The binder covered a patch of strand and loop on the tick sex-regulated protein janus-B. The patch comprised a glycine-rich loop bearing tyrosines and glutamines, neighbouring strands carrying arginines, and the end of the target chain.

Target sequence: MSECSSLESIPEVKLDNGRFKYVLIKVHDKSDPDRTKLLVRGSASATYHADIYEREMSKIESNAELETECLGGGRIIHNPDCGEIKVFGYSQGYGQADHSKAVEILKRNFPEYTSITWSNEGY

Starting binder, a nanobody of 116 residues: EVQLVESGGGLVQPGRSLTLSCAASGFTISGVYMGWYRQAPGKQRELVAAIGDGWIKYADSVKGRFTISRDNAKNSIYLQMNSLRPEDTALYYCAAGEEEDGYLYWGQGTQVTVSS

Residues are numbered sequentially along each chain, without an antibody numbering scheme. Every structure and binding outcome here was predicted, with no measured affinity behind it.

At the start, the binder's CDR1 and CDR2 met the target loop from Y90 to Q96, while CDR3 lay across target R75, Y90, G122 and Y123. Framework residues reached target Q96, W118, N120 and E121. Each round tested a variant of the best design so far, called the reference.

In round 1, when K57N was made in CDR2, predicted binding went down. The lysine had hydrogen-bonded to the backbone of target L71 and Q96, whereas the asparagine could not be placed reliably. Its shorter side chain probably lacked the reach.

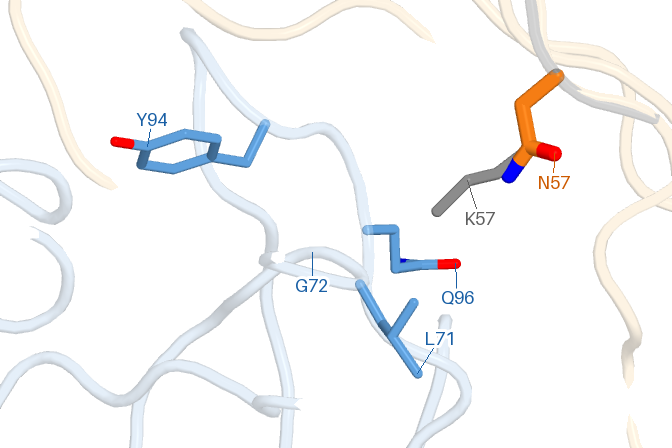
K57N beside target L71, G72, Y94 and Q96, with the old side chain gray, the new one orange and target residues blue. Only one of the repeated predictions is pictured each time, with dashes for its possible hydrogen bonds; the discussion ignores those that don't recur across predictions.

In round 2, the prediction for K57W was a loss of binding. No dependable contacts replaced the lysine's hydrogen bonds. Since neither a small amide nor a large ring served, the site seemed to prefer a flexible chain ending in a charged donor.

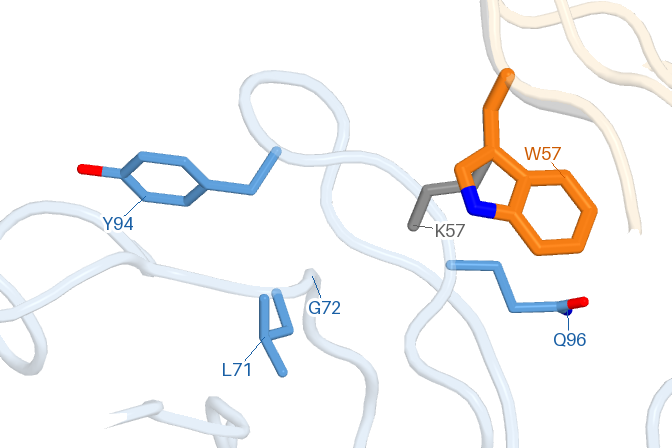
K57W laid onto the reference pose, near target L71, Y94 and Q96.

When the binder took on Y33L in round 3, the computed result was weaker binding. This CDR1 tyrosine had rested against target Y90 and G95, and the leucine's position was uncertain. A branched side chain may have been a poor substitute for a flat ring over the exposed backbone of a glycine.

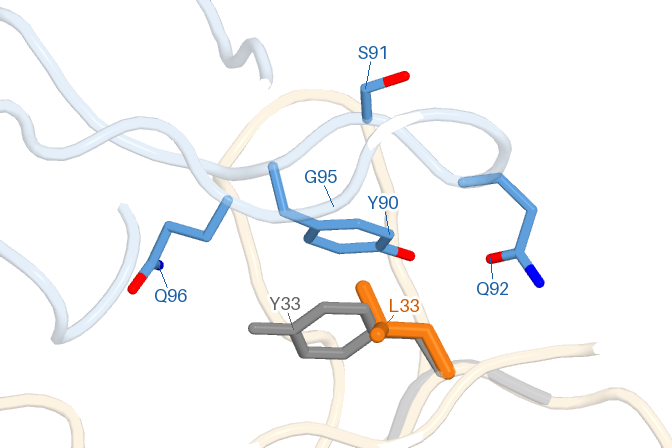
Y33L laid onto the reference pose, near target Y90, Q92 and G95.

Relative to the reference, Y33H in round 4 made a poorer predicted binder. Histidine kept a flat ring but had no well-defined seat on target Y90 and G95, suggesting that tyrosine's size or more hydrophobic face also mattered.

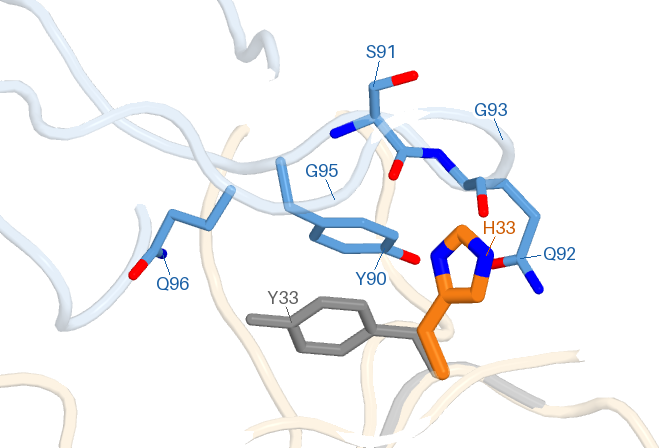
Y33H laid onto the reference pose, near target Y90, G93 and G95.

In round 5, with E98N and D101T made together in CDR3, predicted binding rose sharply, and the variant became the reference. Position 98 kept its backbone hydrogen bond to target Y90, while that of position 101 moved from target R75 to R19. Binder E99 replaced E100 as a backbone partner of R75 and gained a hydrogen bond to Y90, and binder Y103 came to lie against target F88. Shedding two negative charges apparently let the loop settle differently, although neither mutation could be credited alone.

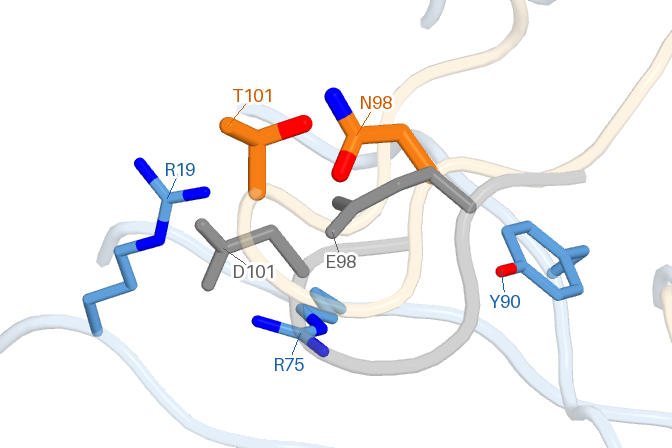
E98N and D101T with target R19, R75 and Y90.

The prediction for T101I in round 6 was a large loss. Threonine had made a backbone hydrogen bond to target R19, but isoleucine could not be located with confidence. Both branch at the beta carbon, so threonine's hydroxyl or smaller size may have supported the loop's shape.

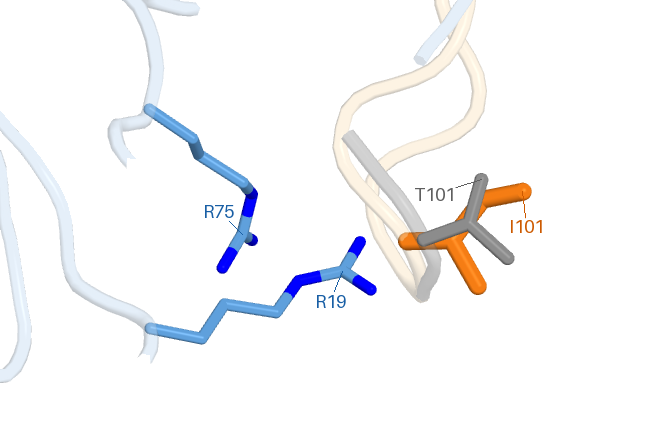
T101I with target R19 and R75.

When the binder took on Y103S in round 7, modelled binding improved, and the mutation was carried forward. The CDR3 tyrosine had packed against target F88, G122 and Y123, whereas serine only grazed R19, F88, Y90 and G122. Framework R45 also lost its salt bridge to target E121. These diminished contacts did not explain the gain.

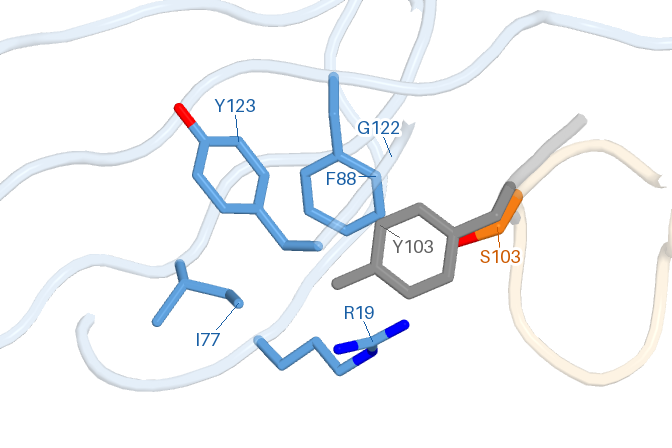
Y103S with target R19, F88, G122 and Y123.

Against that new reference, G97D with G102D in round 8 made a far poorer predicted binder. Both CDR3 glycines had brushed target Y90, and G102 also lay near R75, F88 and G89. Neither aspartate had a reliable position. Crowding or lost backbone freedom was plausible, but the pair did not show which site was responsible.

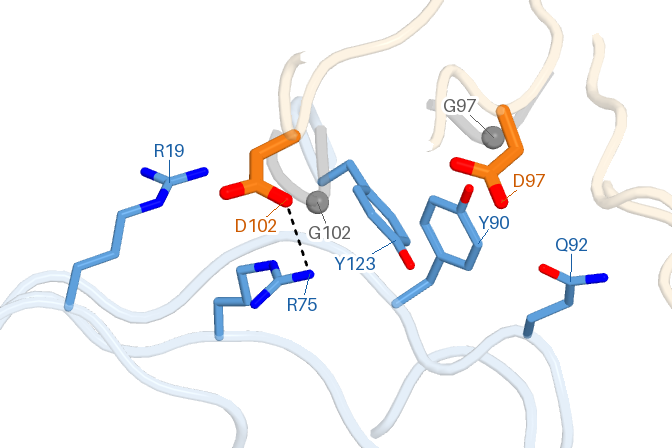
G97D and G102D with target R19, R75, Y90 and Q92.

In round 9, when T101L and G102D were made, predicted binding fell steeply. D102 formed salt bridges with target R19 and R75 and packed against the latter, and binder R45 regained its bridge to target E121. However, L101 held no steady contact in place of the bond to R19, and binder E99 lost its backbone bond to R75 and its packing on Y90. The added charge pairs apparently could not repay the disturbance to CDR3, whichever mutation caused it.

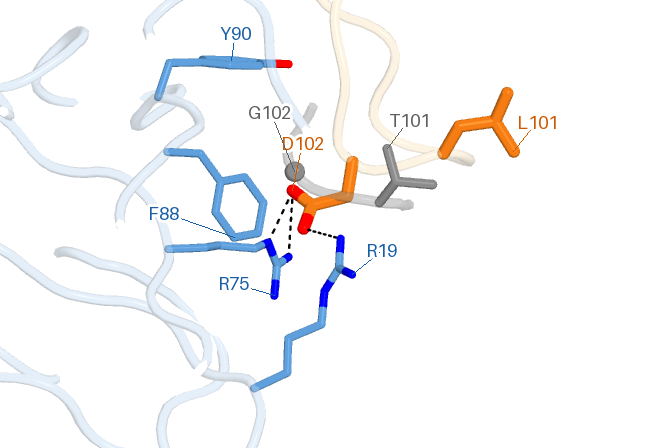
T101L and G102D with target R19, R75, F88 and Y90.

For G97D alone, in round 10, the computed outcome was a large loss. Glycine's light contact with target Y90 gave way to an aspartate of uncertain placement. This mutation thus sufficed to do harm without G102D, perhaps because the base of CDR3 had little room for a side chain.

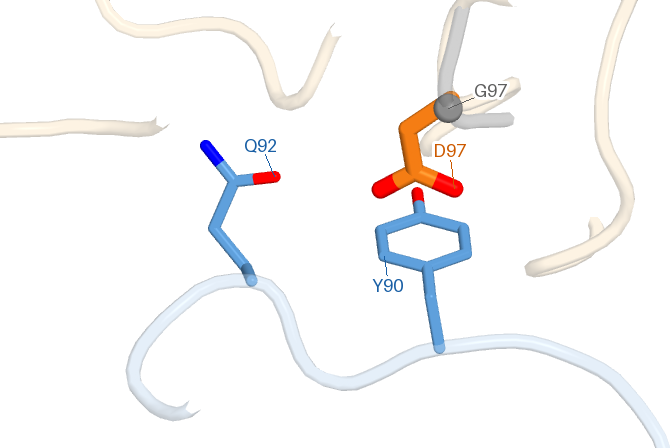
G97D laid onto the reference pose, near target Y90 and Q92.

Giving the binder E99T in round 11 resulted in weaker predicted binding. The CDR3 glutamate had made backbone hydrogen bonds to target R75 and Y90, bonded to Y90 through its side chain, and packed against Y90 and Q92. Threonine merely skimmed Y90, probably being too short to span the same surface.

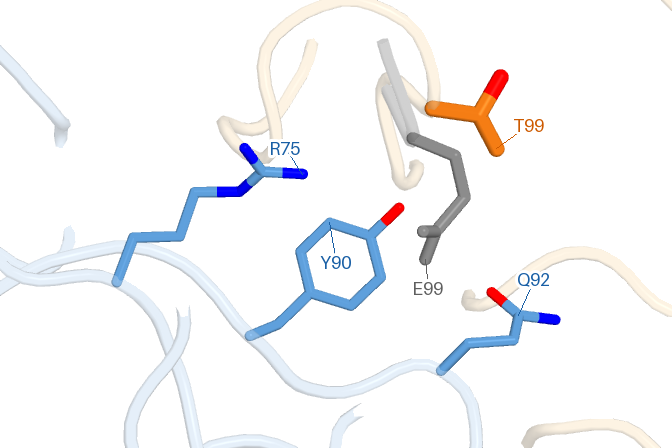
E99T with target R75, Y90 and Q92.

Relative to the reference, G102F in round 12 made a much poorer modelled binder. Glycine had sat lightly against target R75 and F88 to Y90, where the phenyl ring found no clear position. Together with the aspartate variants, this suggested a need for glycine's small size or flexibility.

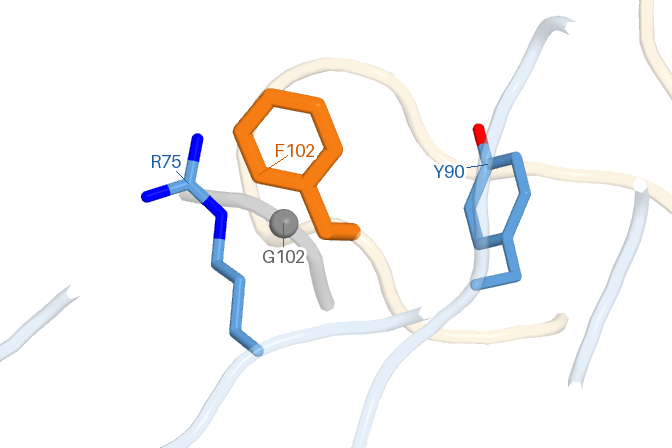
G102F with target R75 and Y90.

When Y33V was made in round 13, predicted binding dropped sharply. Valine offered no trustworthy replacement for the CDR1 tyrosine's packing on target Y90 and G95. As with leucine and histidine, the likely deficit was a broad aromatic face.

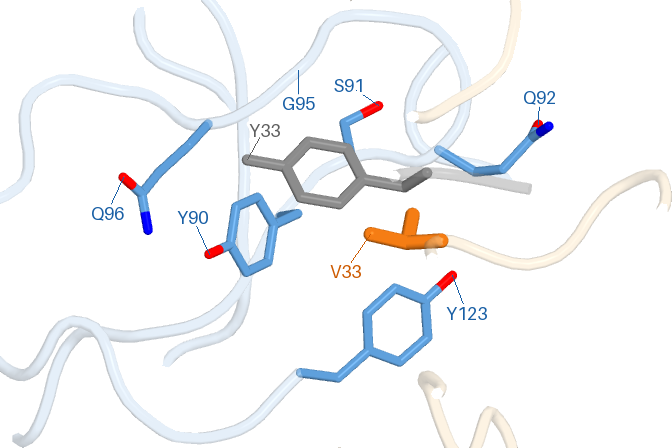
Y33V with target Y90, Q92, G95 and Q96.

The prediction for G31Y in round 14 was a large loss. This CDR1 glycine had made a backbone hydrogen bond to target Q92, and the tyrosine could not be modelled with confidence. The bond may have depended on a backbone conformation that glycine adopts more easily.

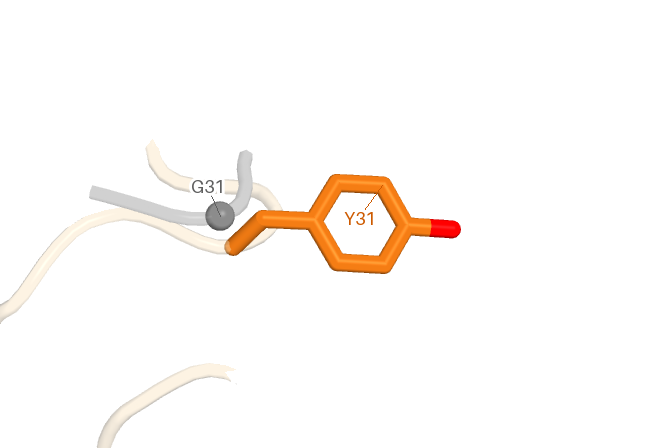
G31Y, with no target residue close enough to be drawn.

When the binder took on L104F in round 15, computed binding improved, and the variant became the reference. The CDR3 leucine had packed against target Y90, and phenylalanine kept that contact while extending it to G89. The wider, flatter side chain probably covered the glycine backbone more fully.

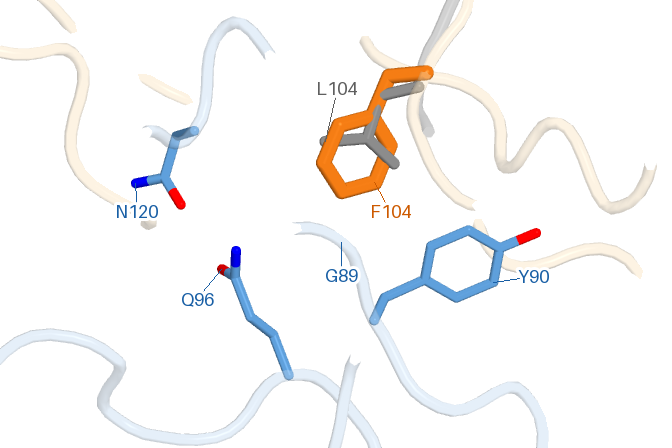
L104F with target G89, Y90, Q96 and N120.

Compared with this reference, W55T with G97V in round 16 made a far poorer predicted binder. In CDR2, W55 had hydrogen-bonded to the backbone of target Q92 and G93 and lain against G93 and G95, while binder G97 had just reached Y90. Neither replacement was placed reliably. Loss of the indole, crowding at position 97, or both could have been responsible.

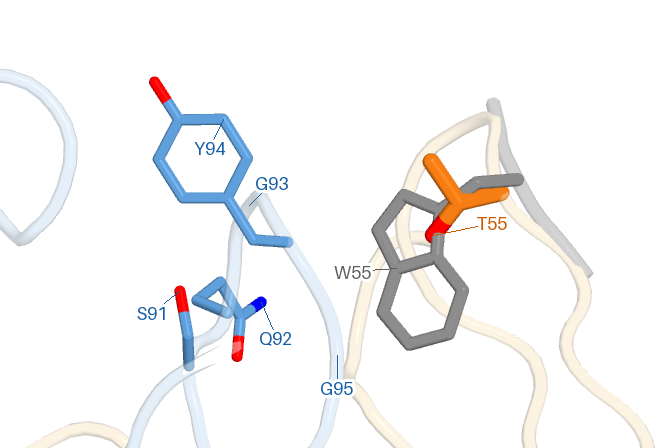
W55T laid onto the reference pose, near target Q92, G93 and G95.

In round 17, with W55H made alone, predicted binding went down. Histidine retained only a glancing contact with target Y94. Although it can donate a hydrogen bond, its smaller ring seemed unable to cover the loop and reach its backbone as tryptophan had.

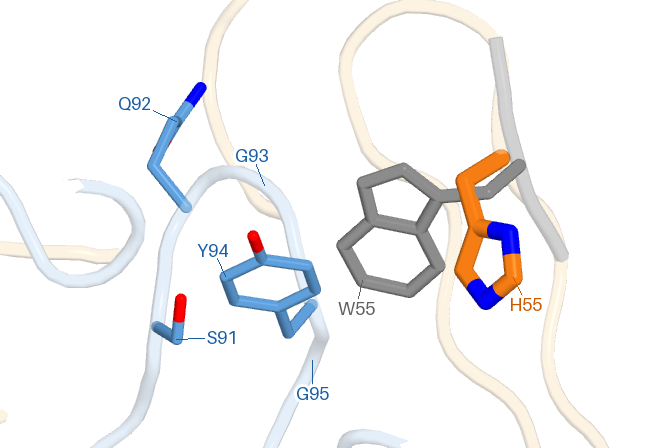
W55H with target Q92, G93, Y94 and G95.

The best design of the series was that of round 15, carrying E98N, D101T, Y103S and L104F. It was predicted to bind far better than the start, and its interface was modelled with confidence.

Its sequence: EVQLVESGGGLVQPGRSLTLSCAASGFTISGVYMGWYRQAPGKQRELVAAIGDGWIKYADSVKGRFTISRDNAKNSIYLQMNSLRPEDTALYYCAAGNEETGSFYWGQGTQVTVSS

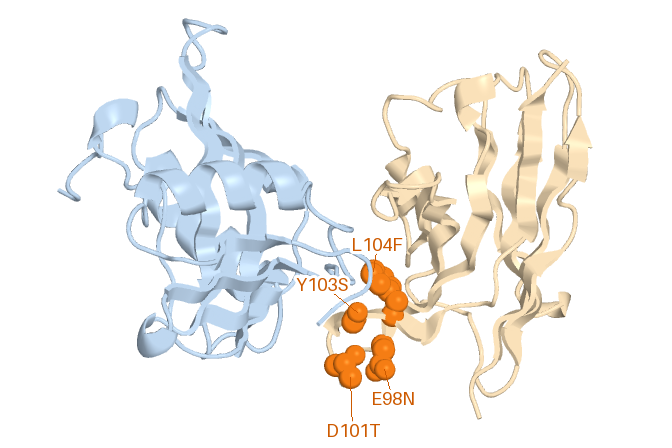
The whole final complex, with the target pale blue, the binder pale orange and side chains that differ from the start as orange spheres.

The predictions favored a binder that laid broad aromatic side chains on the target's glycine-rich loop: Y33 on Y90 and G95, W55 on G93 and G95, and F104 on G89 and Y90. They also favored a long, charged donor at binder position 57 for the target backbone, and glutamate at 99 beside target Y90. Framework Y37, Q44 and R45 added contacts with target Q96, W118, N120 and E121, but were never varied.

Elsewhere in CDR3, the preference was for compact, neutral polar residues, namely N98 and T101 as a pair, and S103. Glycine was best retained at binder positions 31, 97 and 102. The predictions disfavored smaller replacements for Y33 or W55, larger hydrophobic residues at 101, and salt bridges to the target's arginines that came at the expense of CDR3's backbone hydrogen bonds.